A tryptophan sits in a strand of this site, with glycine and alanine residues nearby and several tyrosines spread across the surrounding surface. It belongs to the target, a bacterial DUF7000 domain-containing protein, and the binder was a 117-residue nanobody. Every structure and binding outcome described here was computed, not measured.

Target sequence: MDSMNDLIREYTNQLNTGRIQEAYRGIMSFMSDLRTYLTERYPNYVTGSLYFGYMDMTYFAFSPTALRDRKLKIAIVYLHKESRFEVWLGAINRKVQAKYIEFFRLKNIGQYKLSQVSPGVDSILESILSDRPDFDNPEELKKEIERKTIEFAESVTLMLNR

Starting nanobody: QVQLAESGGGLVQPGGSLRLSCSASGGISRFYIVGWYRQAPGKQRELVASIRNDIEGTTNYADSVKGRFTISRDNVEKRVYLEMNNLKPEDTAVYYCNAQRIFFEYWGQGTQVTVSS

Predicted starting complex, target first:
Amino acid sequence: MDSMNDLIREYTNQLNTGRIQEAYRGIMSFMSDLRTYLTERYPNYVTGSLYFGYMDMTYFAFSPTALRDRKLKIAIVYLHKESRFEVWLGAINRKVQAKYIEFFRLKNIGQYKLSQVSPGVDSILESILSDRPDFDNPEELKKEIERKTIEFAESVTLMLNR
Amino acid sequence: QVQLAESGGGLVQPGGSLRLSCSASGGISRFYIVGWYRQAPGKQRELVASIRNDIEGTTNYADSVKGRFTISRDNVEKRVYLEMNNLKPEDTAVYYCNAQRIFFEYWGQGTQVTVSS
């Protein structure tokens, strides 16, 4: 098992050129701009604060107001290790999560991924928004994420209304 | 299973001070936002203050408590505090700690704060 000093030494070694810091700032700037863009365009959605994370996940909630009564939320997530944007449906607790996992098990969920109840998993459904995001084309990336997120939210809403 | 524990409530005279503390089994540092809510009898639960788990420790306060209350995080003790100064009778409520992951929300059992002469 590595000591804390060993871990910090590796951390410091990885940071010495400044390239990781620049990339991290770029990801945060993009997510902040995306959040602002969606907030201005979709007043019917509740947009949460941006969570920067510890190089694991960066995310914010972006949920139709209609999901509130069901104790469900939608979030846009950047997965740093995977270099991928996803949109997730989740529940406010394990009981609600399990209920809706069983609900969606009986539906045609197409390409969406149904979650399993397990430690550390808060989601119900997940979908890929951008698997190889092009941060050098941020306006097109933002539009791609917007389109697929709205499609996901509307599909989920239709399935919930049966 | 995460459990939130509040402490520091009590009875205090107007103008007095209290310090509320919130801790979580397994540590508070894994939550992206920790906050304090309060609920007076017959009223809806309302946000009092919150603090984000970011480098700056970004805080948010209800207008009714700005300048009197301070939320802070102690990463060594793994606690979030609410310092309440210049307390008024209208601050009387049950105060609840709330902590959030990406989706899951956790609530404490609440601690009573009573401001009365």

In the starting model, the binder's CDR3 loop laid Ile102 and Phe103 against that tryptophan, Trp88, while CDR1 and CDR2 met target Ser49, Tyr51, Tyr54 and Tyr59. Each variant was made from the incumbent, the best design so far, and compared with it.

Here's what F103I did to this binder: it lowered predicted affinity. The phenylalanine had rested on target Lys73 through Ala75, Trp88 through Gly90, Asp122 and Ser123. The variant could not be placed reliably, but a short, branched side chain probably covered that surface less well than a flat ring.

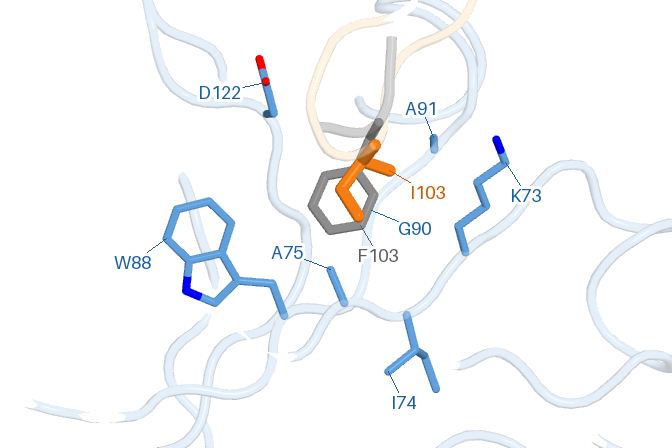
F103I, with the old side chain in gray, the new one in orange, and target residues including Ala75, Trp88 and Gly90 in blue. Each close-up shows one of several predicted models, with close polar atoms joined by dashes; the description keeps to bonds found in a majority of the models.

With F104M, the binder was expected to bind about as tightly, and the incumbent stayed. Phe104 had lain against target Ala91 through Arg94, Gln97 and Asp122. Methionine kept most of this, losing Ala91 and a backbone hydrogen bond to Asp122, while other contacts shifted in both directions. A long nonpolar chain apparently could substitute for this ring.

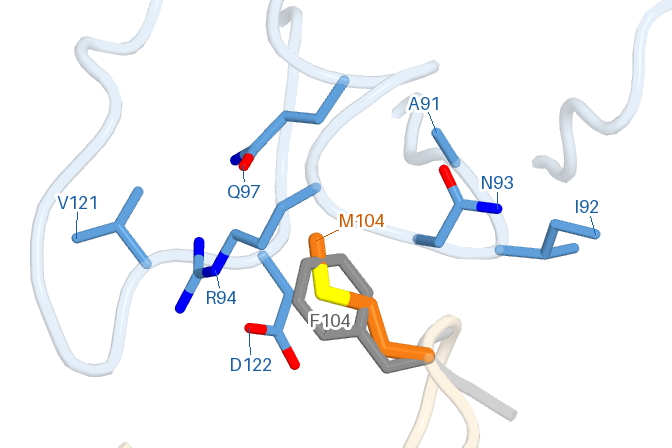
F104M beside target Ile92, Arg94, Gln97 and Asp122.

Once F103Q was in the sequence, predicted affinity was far lower. No dependable model of the complex emerged. Glutamine's amide needs hydrogen-bond partners, and it likely made a poor replacement for a nonpolar ring against target Ile74, Ala75 and Trp88.

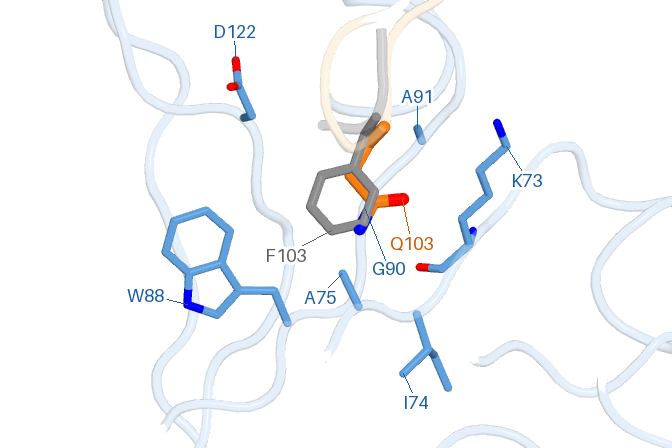
F103Q beside target Ile74, Ala75 and Trp88.

Predicted affinity for the F103W variant went down. Its position on the target was uncertain, leaving no new contacts to compare. Tryptophan preserved aromatic character, so its larger double ring may simply have fitted badly where phenylalanine had met target Ala75 and Gly90.

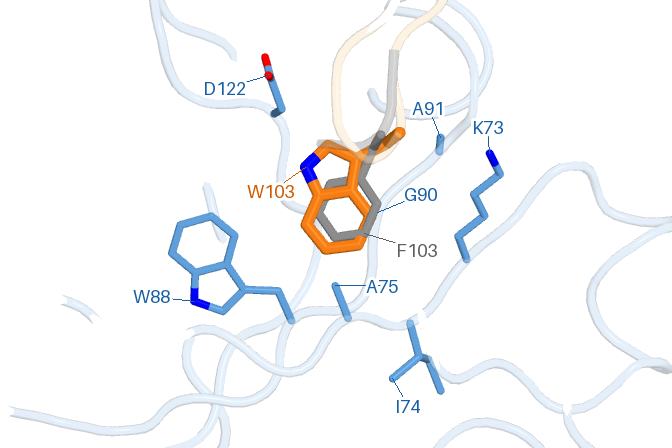
F103W beside target Ala75, Trp88 and Gly90.

Against the target, the F104A variant was predicted to perform worse than the incumbent. It too lacked a trustworthy binding geometry. Since methionine had been tolerated, the likely problem was reach: a methyl group could hardly cover the surface around target Ile92, Arg94 and Gln97.

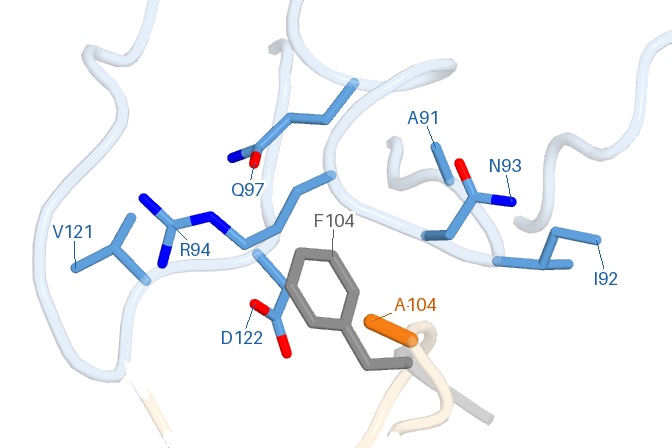
F104A beside target Ile92, Arg94 and Gln97.

What I102A did to the binder was lower its computed affinity. Isoleucine had packed against target Tyr59, Ala75, Trp88 and Asp122, and its backbone had hydrogen-bonded to Tyr59. The variant could not be modelled with confidence, but alanine offers the same backbone, which pointed to lost hydrophobic bulk as the cause.

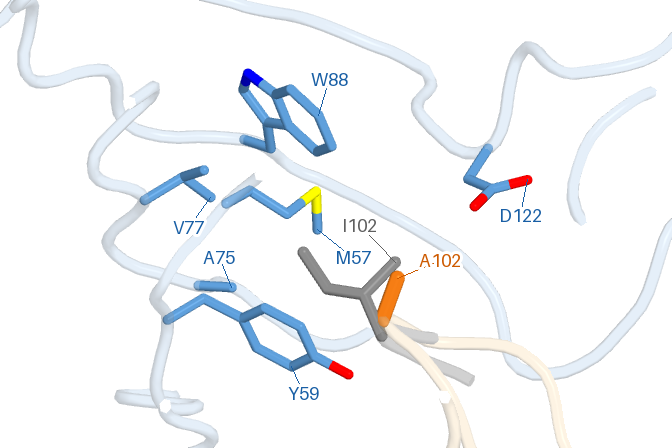
I102A beside target Tyr59, Ala75 and Trp88.

With N53L, the binder was expected to bind far more tightly, and this variant became the incumbent. Asparagine had leaned on target Tyr54 and hydrogen-bonded to it, whereas leucine only grazed Tyr51 and Tyr54. The new contacts appeared next door, where binder Asp54 settled against target Tyr51 and Gly53 and bonded to the backbone of Phe52. The benefit may therefore have come from a repositioned CDR2, since leucine's own contacts explained little.

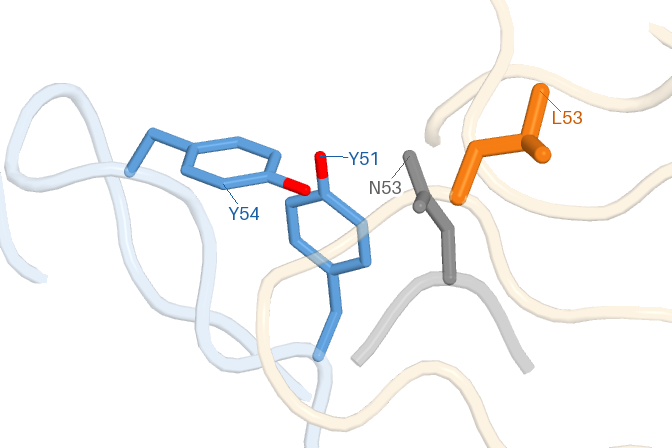
N53L beside target Tyr51 and Tyr54.

Once Y32H was added, modelled affinity was higher, and the replacement was carried forward. This CDR1 tyrosine had touched target Tyr51, Met57 and Tyr59. Histidine gave up Met57 but kept both tyrosines and hydrogen-bonded to Tyr59, perhaps because its smaller ring put a nitrogen at a suitable distance. Binder Ile55 also traded its contact with target Phe52 for a backbone-to-backbone hydrogen bond with Gly53.

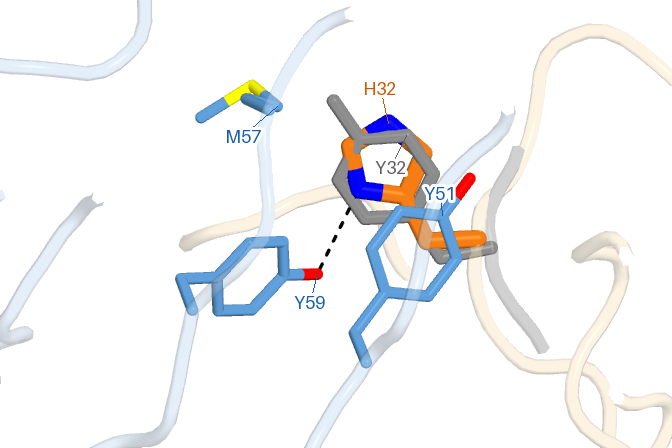
Y32H beside target Tyr51, Met57 and Tyr59.

Predicted affinity for the variant combining R52Q, L53N, D54S and R101T went up, making it the new incumbent. In CDR2, Gln52 kept arginine's hydrogen bond to the backbone of target Leu50, added one to that of Phe52, and lay against Tyr51. The restored Asn53 bonded to target Tyr54 and, through its backbone, to Tyr51. Ser54 kept aspartate's packing without its hydrogen bonds. Nearby, binder Ile55 reached target Met55, and binder Glu56 bonded to target Tyr24.

In CDR3, Thr101 made a hydrogen bond to target Asp122 in place of arginine's salt bridge and gave up Gly120, while binder Phe104 lost its backbone bond to Asp122. The reworked CDR2 network plausibly outweighed these losses, though no single replacement could be credited. Leucine at binder position 53 was evidently dispensable in this new setting.

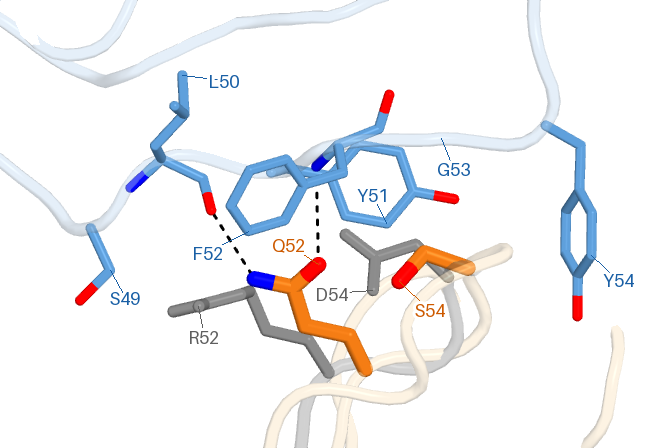
D54S and R52Q beside the target stretch from Ser49 to Tyr54.

Against the target, the variant with I33T, I102E, F103E and E105L performed far worse in the predictions and gave no credible complex. Binder Ile33 had only brushed target Tyr51, and binder Glu105 had held target Ile92 through the backbone. The likelier culprits were the new glutamates, which put charge where nonpolar side chains had met target Trp88, close to the acidic Asp122. The edits were not tested separately, however.

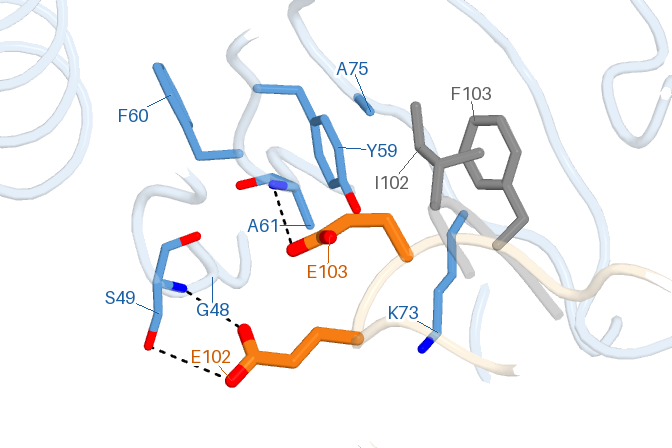
F103E and I102E with target Tyr59, Lys73 and Ala75.

Here's what N53Y, I55V, F103I and F104K did together: they sharply lowered predicted affinity. The new contacts could not be established. F103I had already been unfavorable alone, and the others may have compounded it by disturbing Asn53's bond to target Tyr54, shortening the side chain facing target Tyr24, and bringing a lysine near target Arg94.

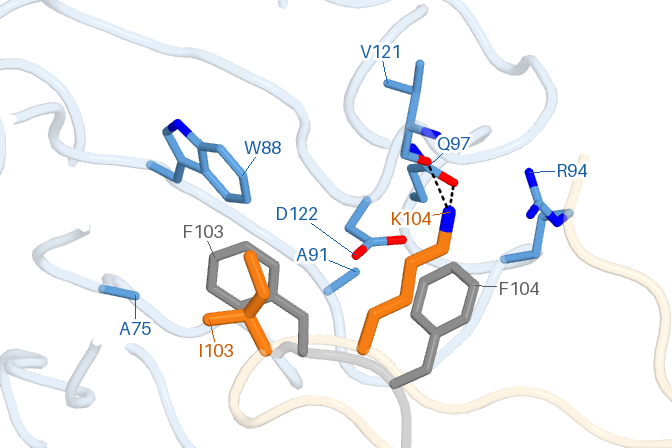
F103I and F104K with target Trp88, Arg94 and Asp122.

With F103Y, the binder was expected to bind less tightly. Tyrosine occupied the same site and even hydrogen-bonded to the backbone of target Trp88, but lost Ile74 and Ser123. Binder Thr101 lost its bond to target Asp122, and binder Ile102 left that residue while gaining a backbone bond to Tyr59. Making room for the hydroxyl seemingly cost more than the new bonds repaid.

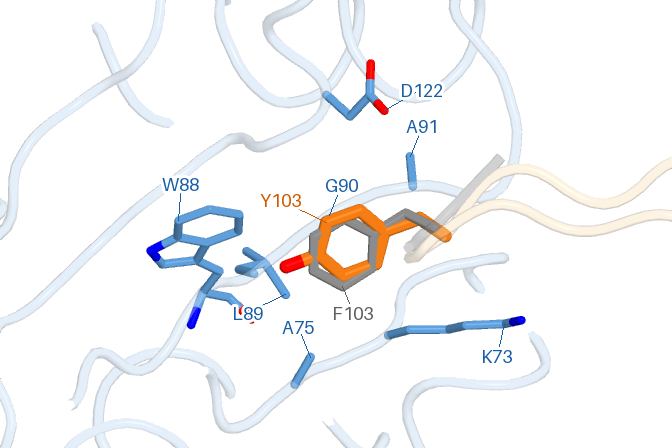
F103Y beside target Trp88, Gly90 and Asp122.

Once E105V was in the sequence, computed affinity was essentially unchanged, and the replacement was not kept. Glutamate and valine made the same backbone-to-backbone hydrogen bond with target Ile92, which probably explained the tolerance. Binder Asn53 and framework Arg73 lost some contact with target Tyr54 at no evident cost.

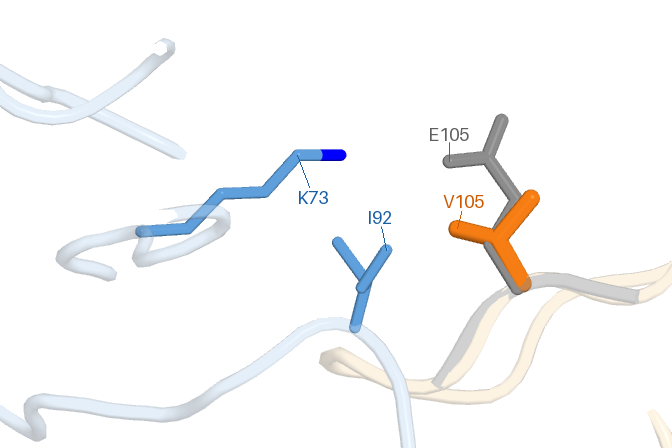
E105V beside target Lys73 and Ile92.

Predicted affinity for the variant with S54D, I55L, T101S and F104Q went down steeply. Gln104 retained only target Ile92 from phenylalanine's broad patch, and Ser101 lost the bond to target Asp122, just skimming Tyr59. In CDR2, Asp54 exchanged packing on target Tyr51 for a backbone bond to Tyr54, Leu55 no longer reached target Tyr24, and binder Glu56 lost its bond to that tyrosine. The loss at position 104 echoed F104A, but the blame could not be divided.

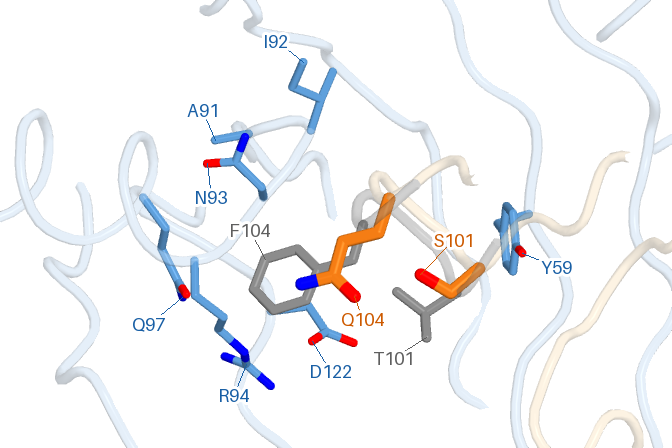
F104Q and T101S with target Tyr59, Ile92, Arg94 and Asp122.

Against the target, the E56F variant was predicted to perform on par with the incumbent, which stayed. Both side chains rested on target Tyr24 and Phe52, but only glutamate hydrogen-bonded to Tyr24. Contact between aromatic rings may have made up the difference.

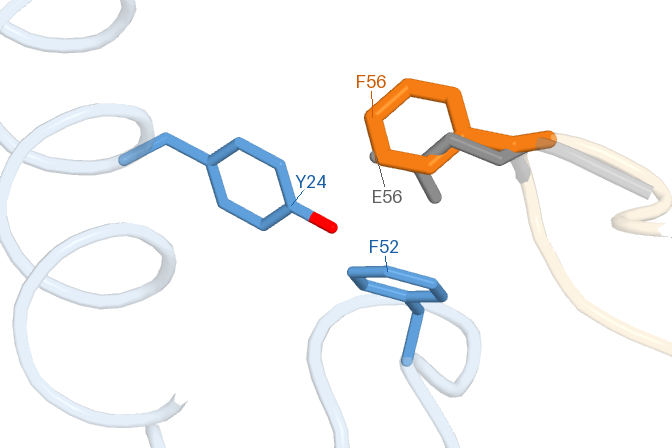
E56F beside target Tyr24 and Phe52.

The I55M replacement left predicted affinity about where it was and was not adopted. The binder's new methionine kept the backbone bond to target Gly53 and the packing against target Tyr54 and Met55, while losing Tyr24. That contact appeared to be expendable when the rest held.

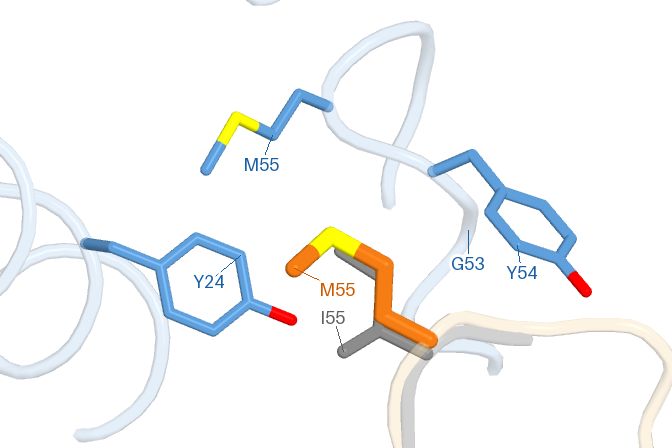
I55M beside target Tyr24, Gly53, Tyr54 and Met55.

With S54V, the binder was expected to bind less tightly. Valine kept serine's contacts with target Tyr51 and Gly53 but lost Phe52, and neighboring binder Asn53 lost its hold on Tyr51 and Tyr54. The branched side chain probably nudged the loop out of place, and new contacts from binder Ile55 and Glu105 did not compensate.

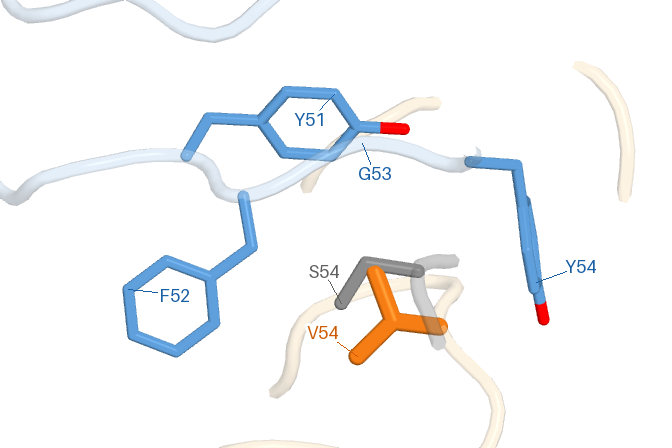
S54V beside target Tyr51, Phe52, Gly53 and Tyr54.

Once S54G was in the sequence, modelled affinity was about the same, so the incumbent stood. Glycine gave up serine's packing but made a backbone hydrogen bond to target Tyr54. Binder Asn53 and Arg73 lost their bonds to that tyrosine, while Asn53 swapped its backbone bond to target Tyr51 for side-chain contacts. The loop seemed to find an equally good alternative arrangement.

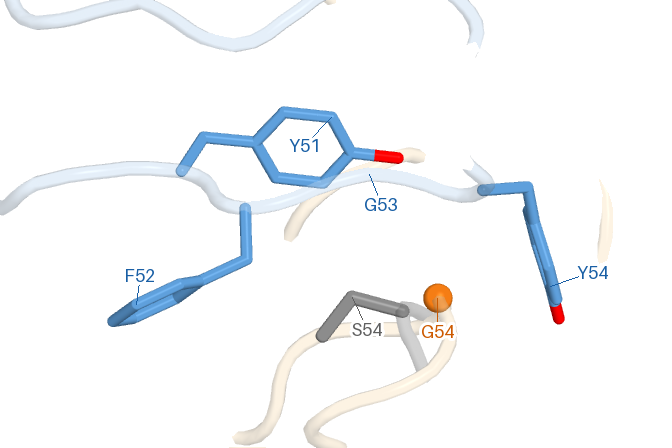
S54G beside the target stretch from Tyr51 to Tyr54.

The best design overall carried Y32H, R52Q, D54S and R101T, with position 53 back at its original asparagine. It was predicted to bind far better than the start, and its interface was modelled with confidence.

Final nanobody: QVQLAESGGGLVQPGGSLRLSCSASGGISRFHIVGWYRQAPGKQRELVASIQNSIEGTTNYADSVKGRFTISRDNVEKRVYLEMNNLKPEDTAVYYCNAQTIFFEYWGQGTQVTVSS

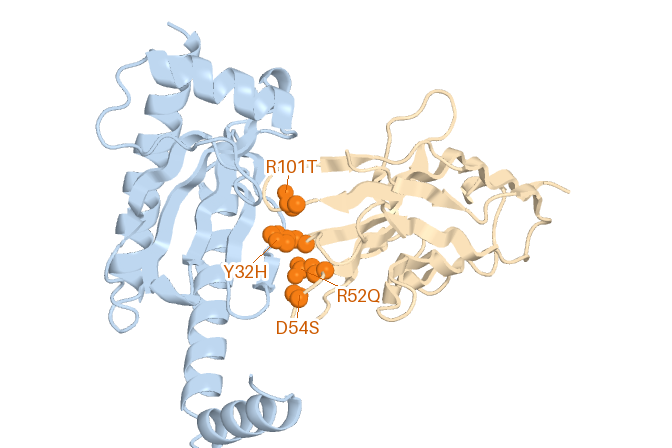
The final complex, with the target in pale blue, the binder in pale orange, and side chains that differ from the start as orange spheres.

For this target, the predictions favored a hydrophobic run in the binder's CDR3. That meant isoleucine's bulk at 102 against target Tyr59 and Trp88, phenylalanine at 103 over Ala75, Trp88 and Gly90, and a large nonpolar residue at 104, either phenylalanine or methionine, beside Ile92 and Arg94. Binder position 105 bonded through its backbone and accepted valine as readily as glutamate.

Around that core, they favored polar side chains able to hydrogen-bond: histidine at binder position 32 facing target Tyr59 and, as a set, Gln52, Asn53 and Ser54 along target residues 50 to 54 with Thr101 at target Asp122. Binder position 54 also tolerated glycine, 55 methionine and 56 phenylalanine. The predictions argued against trimming 102 or 104 to alanine, putting valine at 54, using combinations that brought charged or polar residues into 102 through 104, and replacing Phe103, even with another aromatic.